Substitutions in a minibinder against validoxylamine A 7'-phosphate phosphatase

The starting design was a 69-residue minibinder, modelled with its second strand lying alongside a strand of validoxylamine A 7'-phosphate phosphatase from Streptomyces hygroscopicus subsp. limoneus. All structures and binding outcomes here were computational predictions, and none was measured.

Target sequence: MYKVALFDLDGTLINSEHKNREAWARLFRRHGVPYDDSVLRSFTGRPAKEAMADHVASFAGHSVDELCAEVAAYAALPDMPAAVTVDGAMELLHQLQQMRVPLGVVTSGPRDYAESALTTLGALQLLDVLITADDVSRGKPDPEGYSTACSALNVEPSQAIVFEDAPAGILAAKRAGIFCVGLTTTHDAEALAEADVLLKDLTEVRWPHIGPS

Starting binder sequence: MRLRVTVPYPYRPDGEIRTVRFYKNEGRSDAETREMVRRFMARHGASPSDVTVESDDPALAEDFRRRLG

Co-folded model of the target and the binder:
């Protein structure tokens, strides 16, 4: 059966959607660019630079890199809404750690953000390995991050399971040869069709048998 | 922070240096964490001399690093 559990961070262990949405809204407002909920939701579950590229023409000659750096600065401001755990996340991490299942996190986020978020939630001391955007050459949907996590935990991809909430992360896990549980915390089921199993959130995980009770 | 182990290694496809960070899972002994690190280093040709070990307890970090080899 599976020997190792690997988790994405945003949308999987933490719900940072409210903060991220406000940070993007602030970017659009600061630049006088009209937006609605549909525009803000277009950034959900995608790499920030990829999503920003779809809108950059509206930003009067600013580059994608500049705008993404600006929104990251907004997201760090103390008046942003706090991120919270995804339902079931901390309970599952504690359960797996008590069962001595090796745990890793693979995130598209930068190292300082990921360590800070995991520390604040009390999750960092439950993990064995963390792979961030700073640790790979190619981000999701490239399998590099998940493959590296398997190597660090000394398992074959067939012995690991991934929990993910976004299409790019699911593709990364599948391309690494790993069984992938998709969580409909951020995207609907159609967007997550490449996952091996779909669950609402982490409360539905029944280790070692994945799925609803 | 009890223990953070940063392991530089040559990434096989391009030979460029990558890193992996291991953390002390509170349900594991230091020896168990060290064995995870050691297996990774052996698999990827990483050198113990390049590993960084950080801890709230400097003596723990020094001992952990020394025992890596």
């Amino acid at each position: 059966m599976y020997k190792v559990a690997l988790f994405d961070l945003d949308g999987t262990l933490i719900n940072s959607e409210h903060k991220n949405r406000e940070a993007w809204a602030r970017l659009f407002r600061r630049h006088g660019v009209p937006y609605d909920d549909s525009v803000l939701r277009s950034f959900t579950g995608r790499p920030a630079k990829e999503a920003m590229a779809d809108h950059v023409a509206s930003f009067a000659g600013h580059s994608v890199d500049e705008l993404c750096a600006e929104v990251a600065a907004y997201a760090a401001l103390p008046d942003m809404p706090a991120a919270v755990t995804v339902d079931g996340a901390m309970e599952l991490l504690h359960q797996l750690q008590q069962m001595r299942v090796p745990l890793g996190v693979v995130t598209s986020g930068p190292r300082d953000y990921a360590e800070s978020a995991l520390t604040t939630l009390g999750a960092l001391q439950l993990l064995d390995v963390l792979i961030t955007a700073d640790d790979v050459s190619r981000g999701k949907p490239d399998p590099e991050g998940y493959s590296t996590a398997c190597s660090a935990l000394n398992v074959e991809p067939s012995q690991a399971i991934v929990f993910e909430d976004a299409p790019a992360g699911i593709l990364a896990a599948k391309r690494a040869g790993i069984f992938c549980v998709g969580l409909t915390t951020t995207h609907d089921a159609e967007a997550l069709a490449e996952a091996d199993v779909l669950l609402k959130d982490l409360t539905e995980v029944r280790w070692p048998h994945i799925g609803p009770s | 922070m009890r223990l953070r182990v940063t392991v530089p290694y040559p990434y096989r496809p391009d030979g460029e240096i990558r890193t992996v960070r291991f953390y002390k899972n509170e349900g594991r002994s230091d020896a168990e964490t060290r064995e995870m690190v050691r297996r990774f280093m052996a698999r990827h040709g990483a050198s113990p001399s390049d590993v960084t070990v950080e801890s709230d307890d400097p003596a723990l970090a020094e001992d952990f690093r020394r025992r890596l080899g």

Binder R21 and Y23 made backbone hydrogen bonds with target L130 and D128, while F22, between them, rested on target A152. The following loop, binder N25 to R28, met target Q97, R100, Q125, L126 and D128, and the first helix reached target S151, A152 and N154. Below, residues numbered up to 69 belong to the binder, and those numbered 97 or higher to the target.

The first variant, R43K with S47R, was a better predicted binder and became the current lead. In the first helix, R43 had hydrogen-bonded to target N154, whereas the lysine only grazed S151. Loop position 47 made no lasting contact as either serine or arginine. The contacts did not explain the gain, and neither substitution could be credited alone.

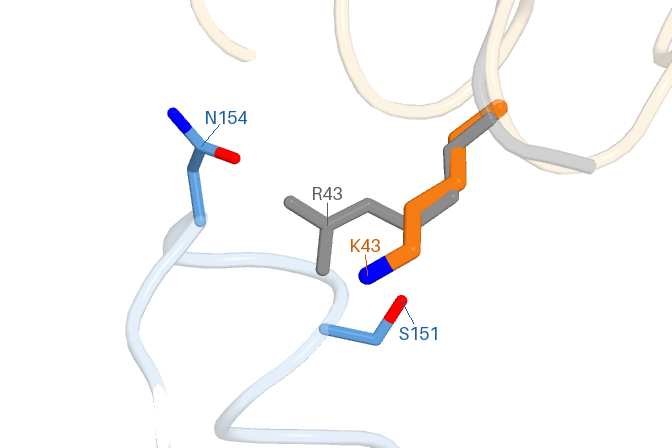
Binder R43K beside target S151 and N154, with the old side chain in gray, the new one in orange and target residues in blue. Here and below, any dashes link polar atoms that lie close in one sampled model; the discussion ignores those that don't recur across predictions.

Combining Y9F with G27A left the score essentially unchanged, and the current lead stayed. Either ring at position 9, in the first strand, only brushed target T148. In the loop, alanine kept the backbone hydrogen bond to target R100 and added packing against Q97. That extra contact came with rearrangements elsewhere, including loss of the hydrogen bond from binder T19 to target R111.

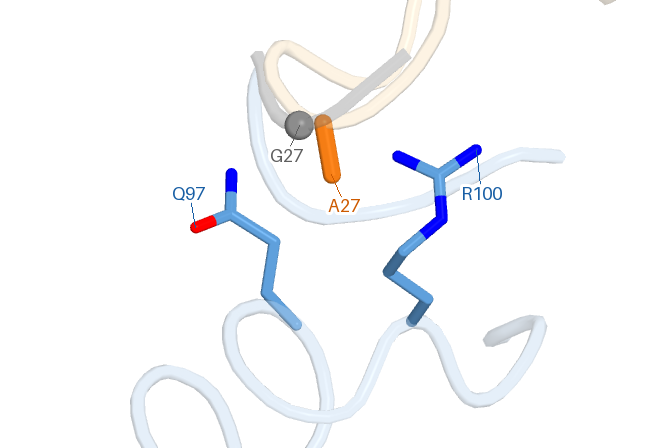
Binder G27A with target Q97 and R100.

N25S with E62A was predicted to be tolerated, without a gain, and was not kept. The loop asparagine had hydrogen-bonded to target Q97, D128 and the L126 backbone. The shorter serine held only the D128 bond and sat against L126 and L127, but the backbone of binder E26 picked up Q97, perhaps compensating. Position 62, in the second helix, had no stable contact either way.

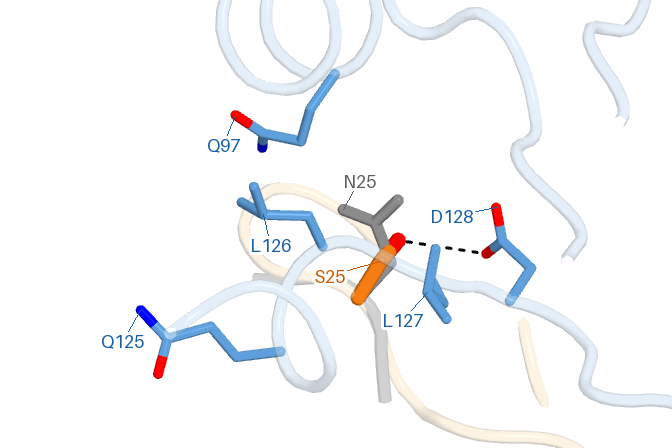
Binder N25S among target Q97, Q125, L126, L127 and D128.

T19N together with K43R scored about level with the current lead and was set aside. The restored arginine hydrogen-bonded to and packed against target S151 and N154. On the second strand, however, asparagine gave up the threonine's hydrogen bonds to target R111 and D135. The two effects may have cancelled, or both may have been small.

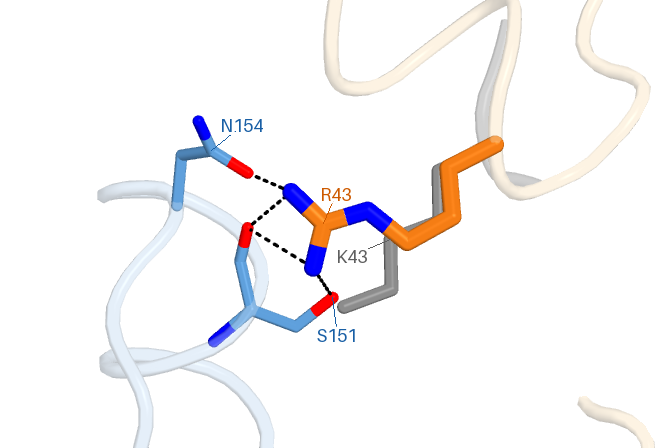
Binder K43R next to target S151 and N154.

With T19K and E26S, the modelled interface improved slightly, and this variant became the current lead. Lysine also surrendered the threonine's hydrogen bonds and scarcely reached target D135. In the loop, serine preserved the backbone pairing with target Q125 and added hydrogen bonds to Q97 and the Q125 backbone. A small hydroxyl group plausibly suited a loop lying so close to the target's main chain, although its effect was not isolated. Binder R21 also switched its salt bridge from target E115 to D135.

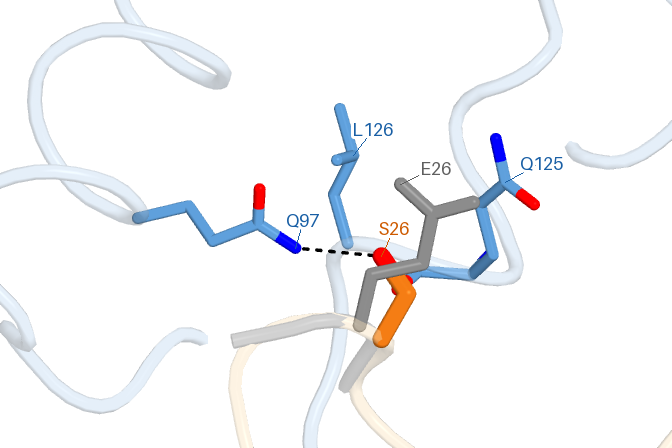
Binder E26S with target Q97, Q125 and L126.

The variant carrying R18H and F22I was a far poorer predicted binder and was dropped. Both positions lay on the second strand. Histidine kept the hydrogen bond to target S137 but lost the salt bridge to E144, as expected for a shorter, mostly neutral side chain. Isoleucine made only glancing contact where the phenylalanine ring had covered target V129 and A152. Either loss could have accounted for the drop.

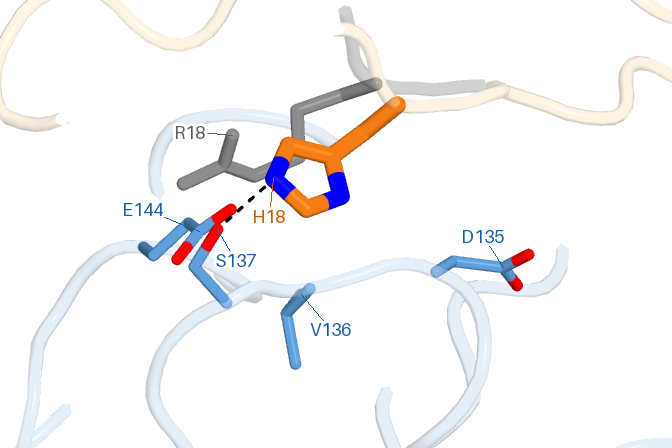
Binder R18H near target D135, V136, S137 and E144.

Pairing N25S with G27A made no appreciable difference to the prediction, so the current lead stood. Of the asparagine's hydrogen bonds, serine this time retained only the one to the target L126 backbone. Alanine again lay against Q97, and binder R28 gained a hydrogen bond to the R100 backbone. The loop seemed able to trade one set of contacts for another.

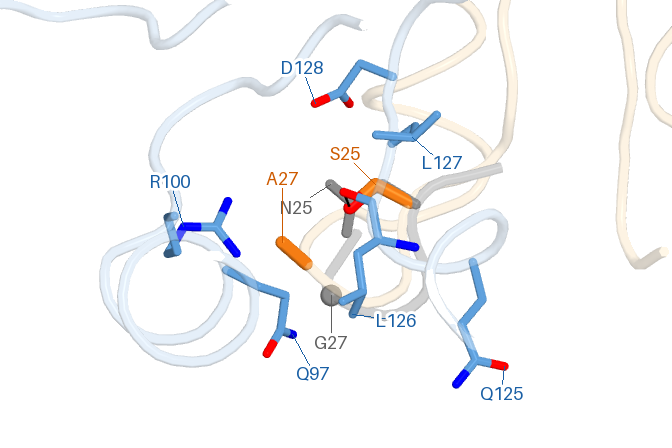
Binder N25S and G27A with target Q97, R100 and Q125 to D128.

P13D with K19T was neutral by the score and was not carried forward. Loop position 13 had no persistent contact before or after. Threonine recovered its hydrogen bond to target D135, while binder R21 moved its salt bridge from D135 back to E115. The restored bond thus brought no net benefit in this setting.

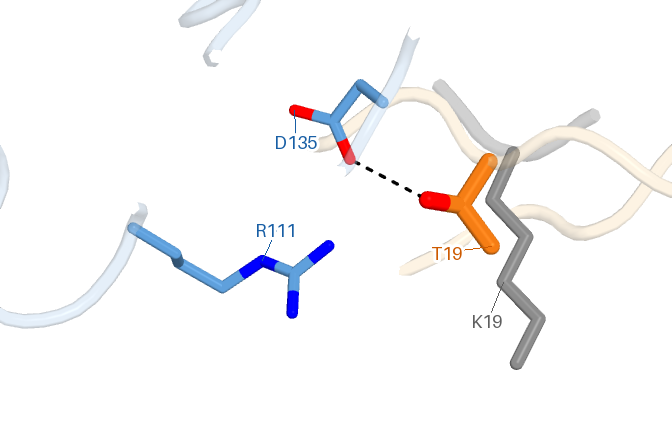
Binder K19T beside target R111 and D135.

Y11R and R21D together were predicted to be damaging and were discarded. On the first strand, tyrosine had rested against target E144, and the arginine found no steady partner. Aspartate at 21 kept the backbone bond to L130 and turned a like-charge approach to target R111 into a salt bridge. It also placed negative charge beside D135, formerly a salt-bridge partner. With opposite target charges flanking this position, either sign probably met some repulsion, though the lost tyrosine packing may have mattered as much.

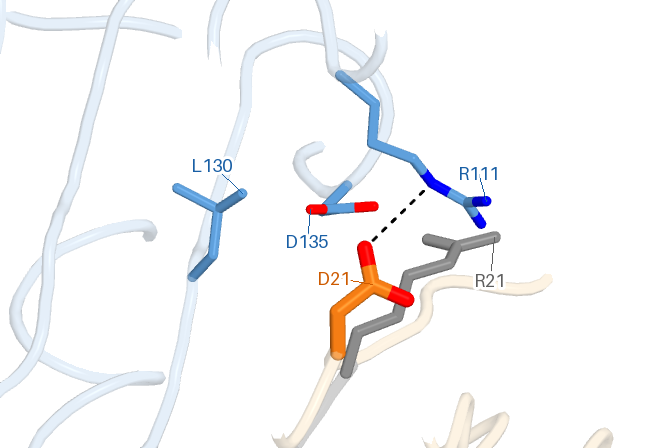
Binder R21D with target R111, L130 and D135.

The modelled interface deteriorated with S26T and M36Y, and neither was retained. Threonine kept the Q97 hydrogen bond and the main-chain pairing with target Q125, but lost the serine's additional bond to that backbone. In the first helix, methionine had lain against target D128. The bulkier, stiffer tyrosine lay against L153 instead, and binder R39 lost its packing on N154, suggesting a less favorable seat for the helix.

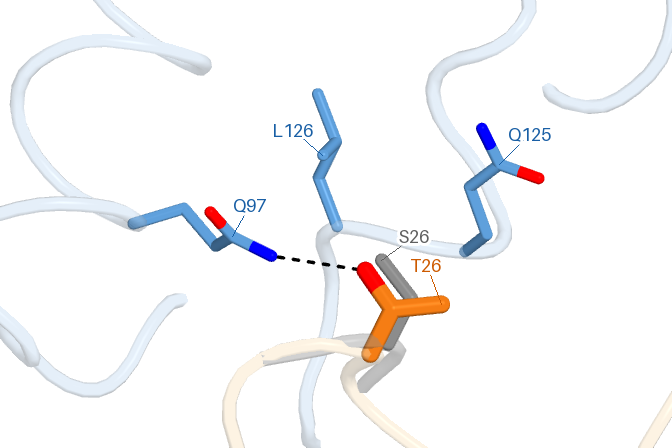
Binder S26T alongside target Q97, Q125 and L126.

Y11H with S26Y was slightly inferior by the score, leaving the current lead in place. The smaller histidine ring hardly touched target E144. Tyrosine at 26 packed against Q125 and kept the main-chain pairing, but lacked the serine's other hydrogen bonds. The new packing apparently fell a little short of replacing what the two positions had lost.

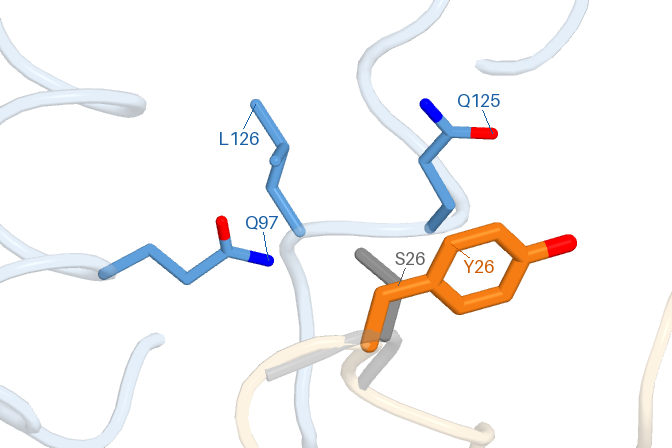
Binder S26Y with target Q97, Q125 and L126.

F22Y and Y23W, neighbors on the second strand, were predicted to be severely damaging and were not adopted. Tyrosine at 22 retained the packing on target V129 and A152 and even added a hydrogen bond to the A152 backbone. Tryptophan, lacking the phenolic hydroxyl, lost the hydrogen bond to target E115, and it no longer packed against L130. Binder N25 also lost its bonds to Q97 and L126. The larger side chains may have disturbed the fit of both strand and loop, but their contributions could not be separated.

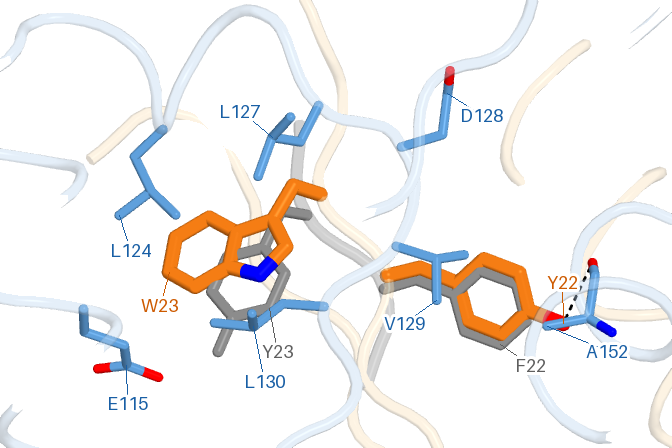
Binder F22Y and Y23W among target E115, L124, L127 to L130 and A152.

K19T combined with G69A gave a slightly poorer predicted binder, and the current lead remained. Threonine again hydrogen-bonded to target D135, and the C-terminal residue made no stable contact in either form. Binder R18 and M36 gained packing on S137 and P102, respectively, so the contacts offered no reason for the small decline.

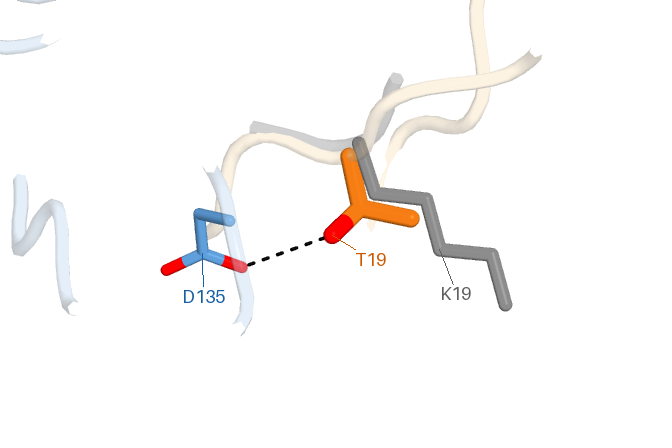
Binder K19T next to target D135.

K19T with R21A was predicted to be advantageous and became the current lead. Threonine regained its bond to target D135. Alanine kept the backbone bond to L130 while shedding the arginine's salt bridge to D135 and its packing against the like-charged R111. Since K19T had brought no gain in its earlier pairings, relief of repulsion at R111 was a reasonable inference, although R21A was not tested alone.

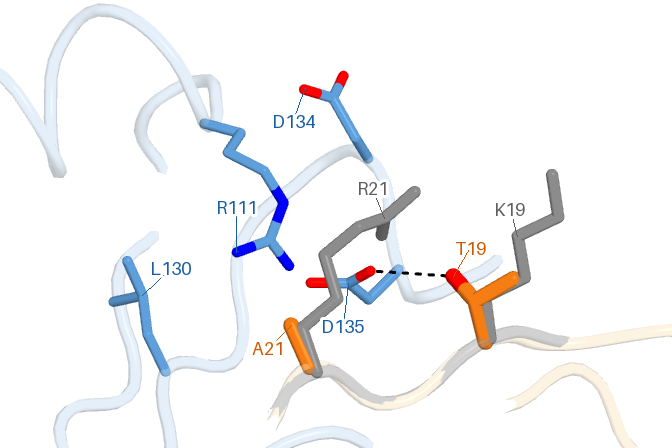
Binder R21A and K19T with target R111, L130, D134 and D135.

With F22L and E32W, the modelled interface deteriorated sharply, and the pair was rejected. Leucine still reached target A152 but no longer V129. In the first helix, tryptophan replaced the glutamate's salt bridge to target R100 with packing on P102 and D128. Binder R4 and Y23 also lost their packing on E115, and N25 its bond to Q97. Added bulk seemed a poor exchange for the ring at 22 and the charge pair at 32.

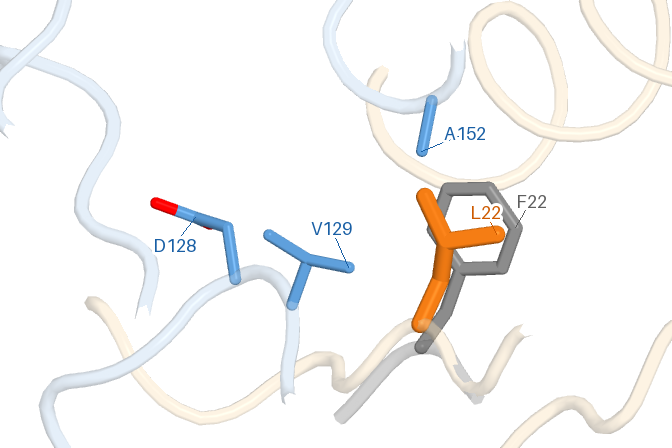
Binder F22L near target D128, V129 and A152.

S26E with H44N was predicted to be tolerated but did not displace the current lead. Glutamate kept the main-chain pairing with target Q125 and packed against it, giving up the serine's extra hydrogen bonds. Asparagine at 44, in the first helix, lost the histidine's bond to target S151. Binder K43 gained a bond to the S151 backbone, which may have offset part of the loss.

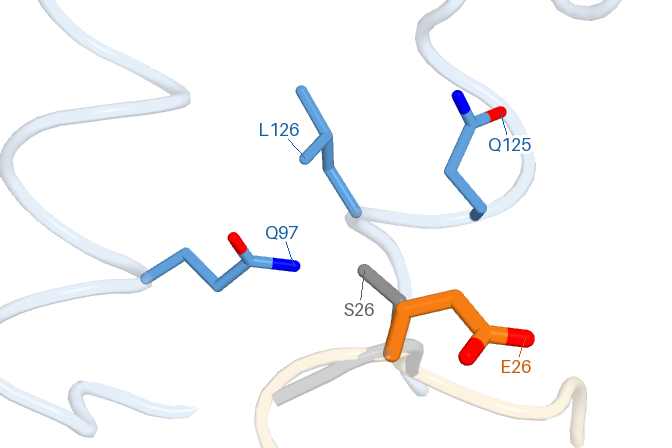
Binder S26E beside target Q97, Q125 and L126.

E16R with K43R came out slightly inferior by the score and was not taken up. Position 16, on the second strand, had no lasting contact with either charge. Arginine at 43 again hydrogen-bonded to target S151 and N154, but binder Y11 lost its packing on E144, and N25 its packing on L126. Those distant losses may have outweighed the added bonds.

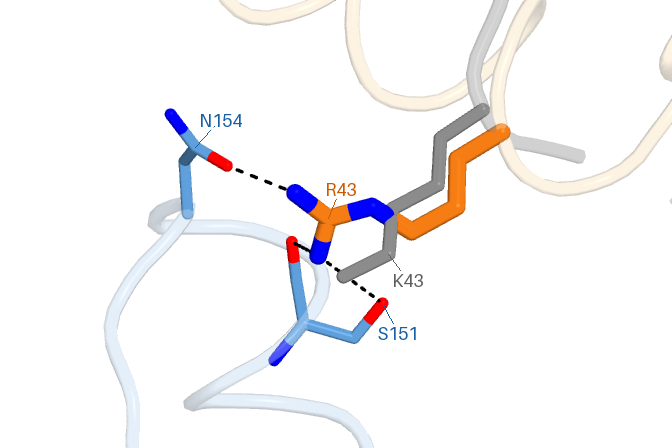
Binder K43R with target S151 and N154.

The best design overall was the one produced by K19T with R21A. It differed from the start by R21A, E26S, R43K and S47R, position 19 having returned to threonine. It was a far better predicted binder than the starting design, and its interface was modelled with confidence.

Final binder sequence: MRLRVTVPYPYRPDGEIRTVAFYKNSGRSDAETREMVRRFMAKHGARPSDVTVESDDPALAEDFRRRLG

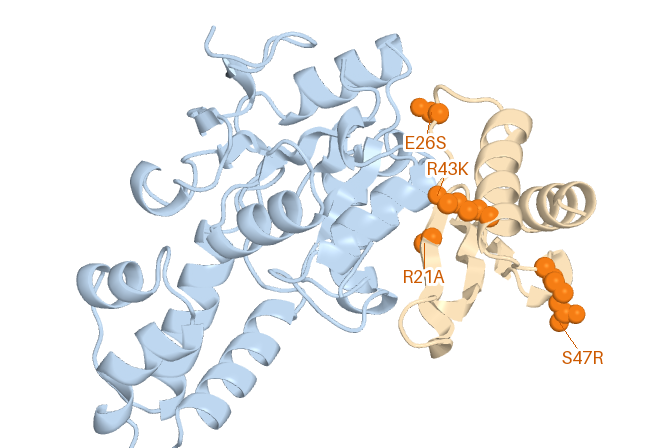
The final complex, with the target in pale blue, the binder in pale orange and the side chains that differ from the start as orange spheres.

For this target, the predictions favored a binder strand paired through its backbone with target L130 and D128. That strand carried phenylalanine at 22 to cover V129 and A152, and tyrosine at 23 to rest on L124 and L130 and hydrogen-bond to E115. Every large decline involved replacing F22, always alongside another substitution, which argued for keeping both rings and avoiding aliphatic or larger replacements. Around this core, the favored designs retained salt bridges from binder R4 to target E115, R18 to E144, R28 to D128 and E32 to R100, along with packing from Y11 and M36.

At binder position 21, between target R111 and D135, the predictions leaned toward a small neutral residue over either charge, accompanied by threonine at 19. Serine suited position 26, although glutamate was tolerated, while variants with threonine or tyrosine there fared worse. Positions 25 and 27 accepted small alternatives. Lysine at 43 was favored in company with arginine at 47, even though arginine at 43 contacted the target more extensively. Extra hydrogen bonds at the rim were therefore a poor guide to predicted binding, and the predictions favored preserving the aromatic core and its surrounding charge pairs.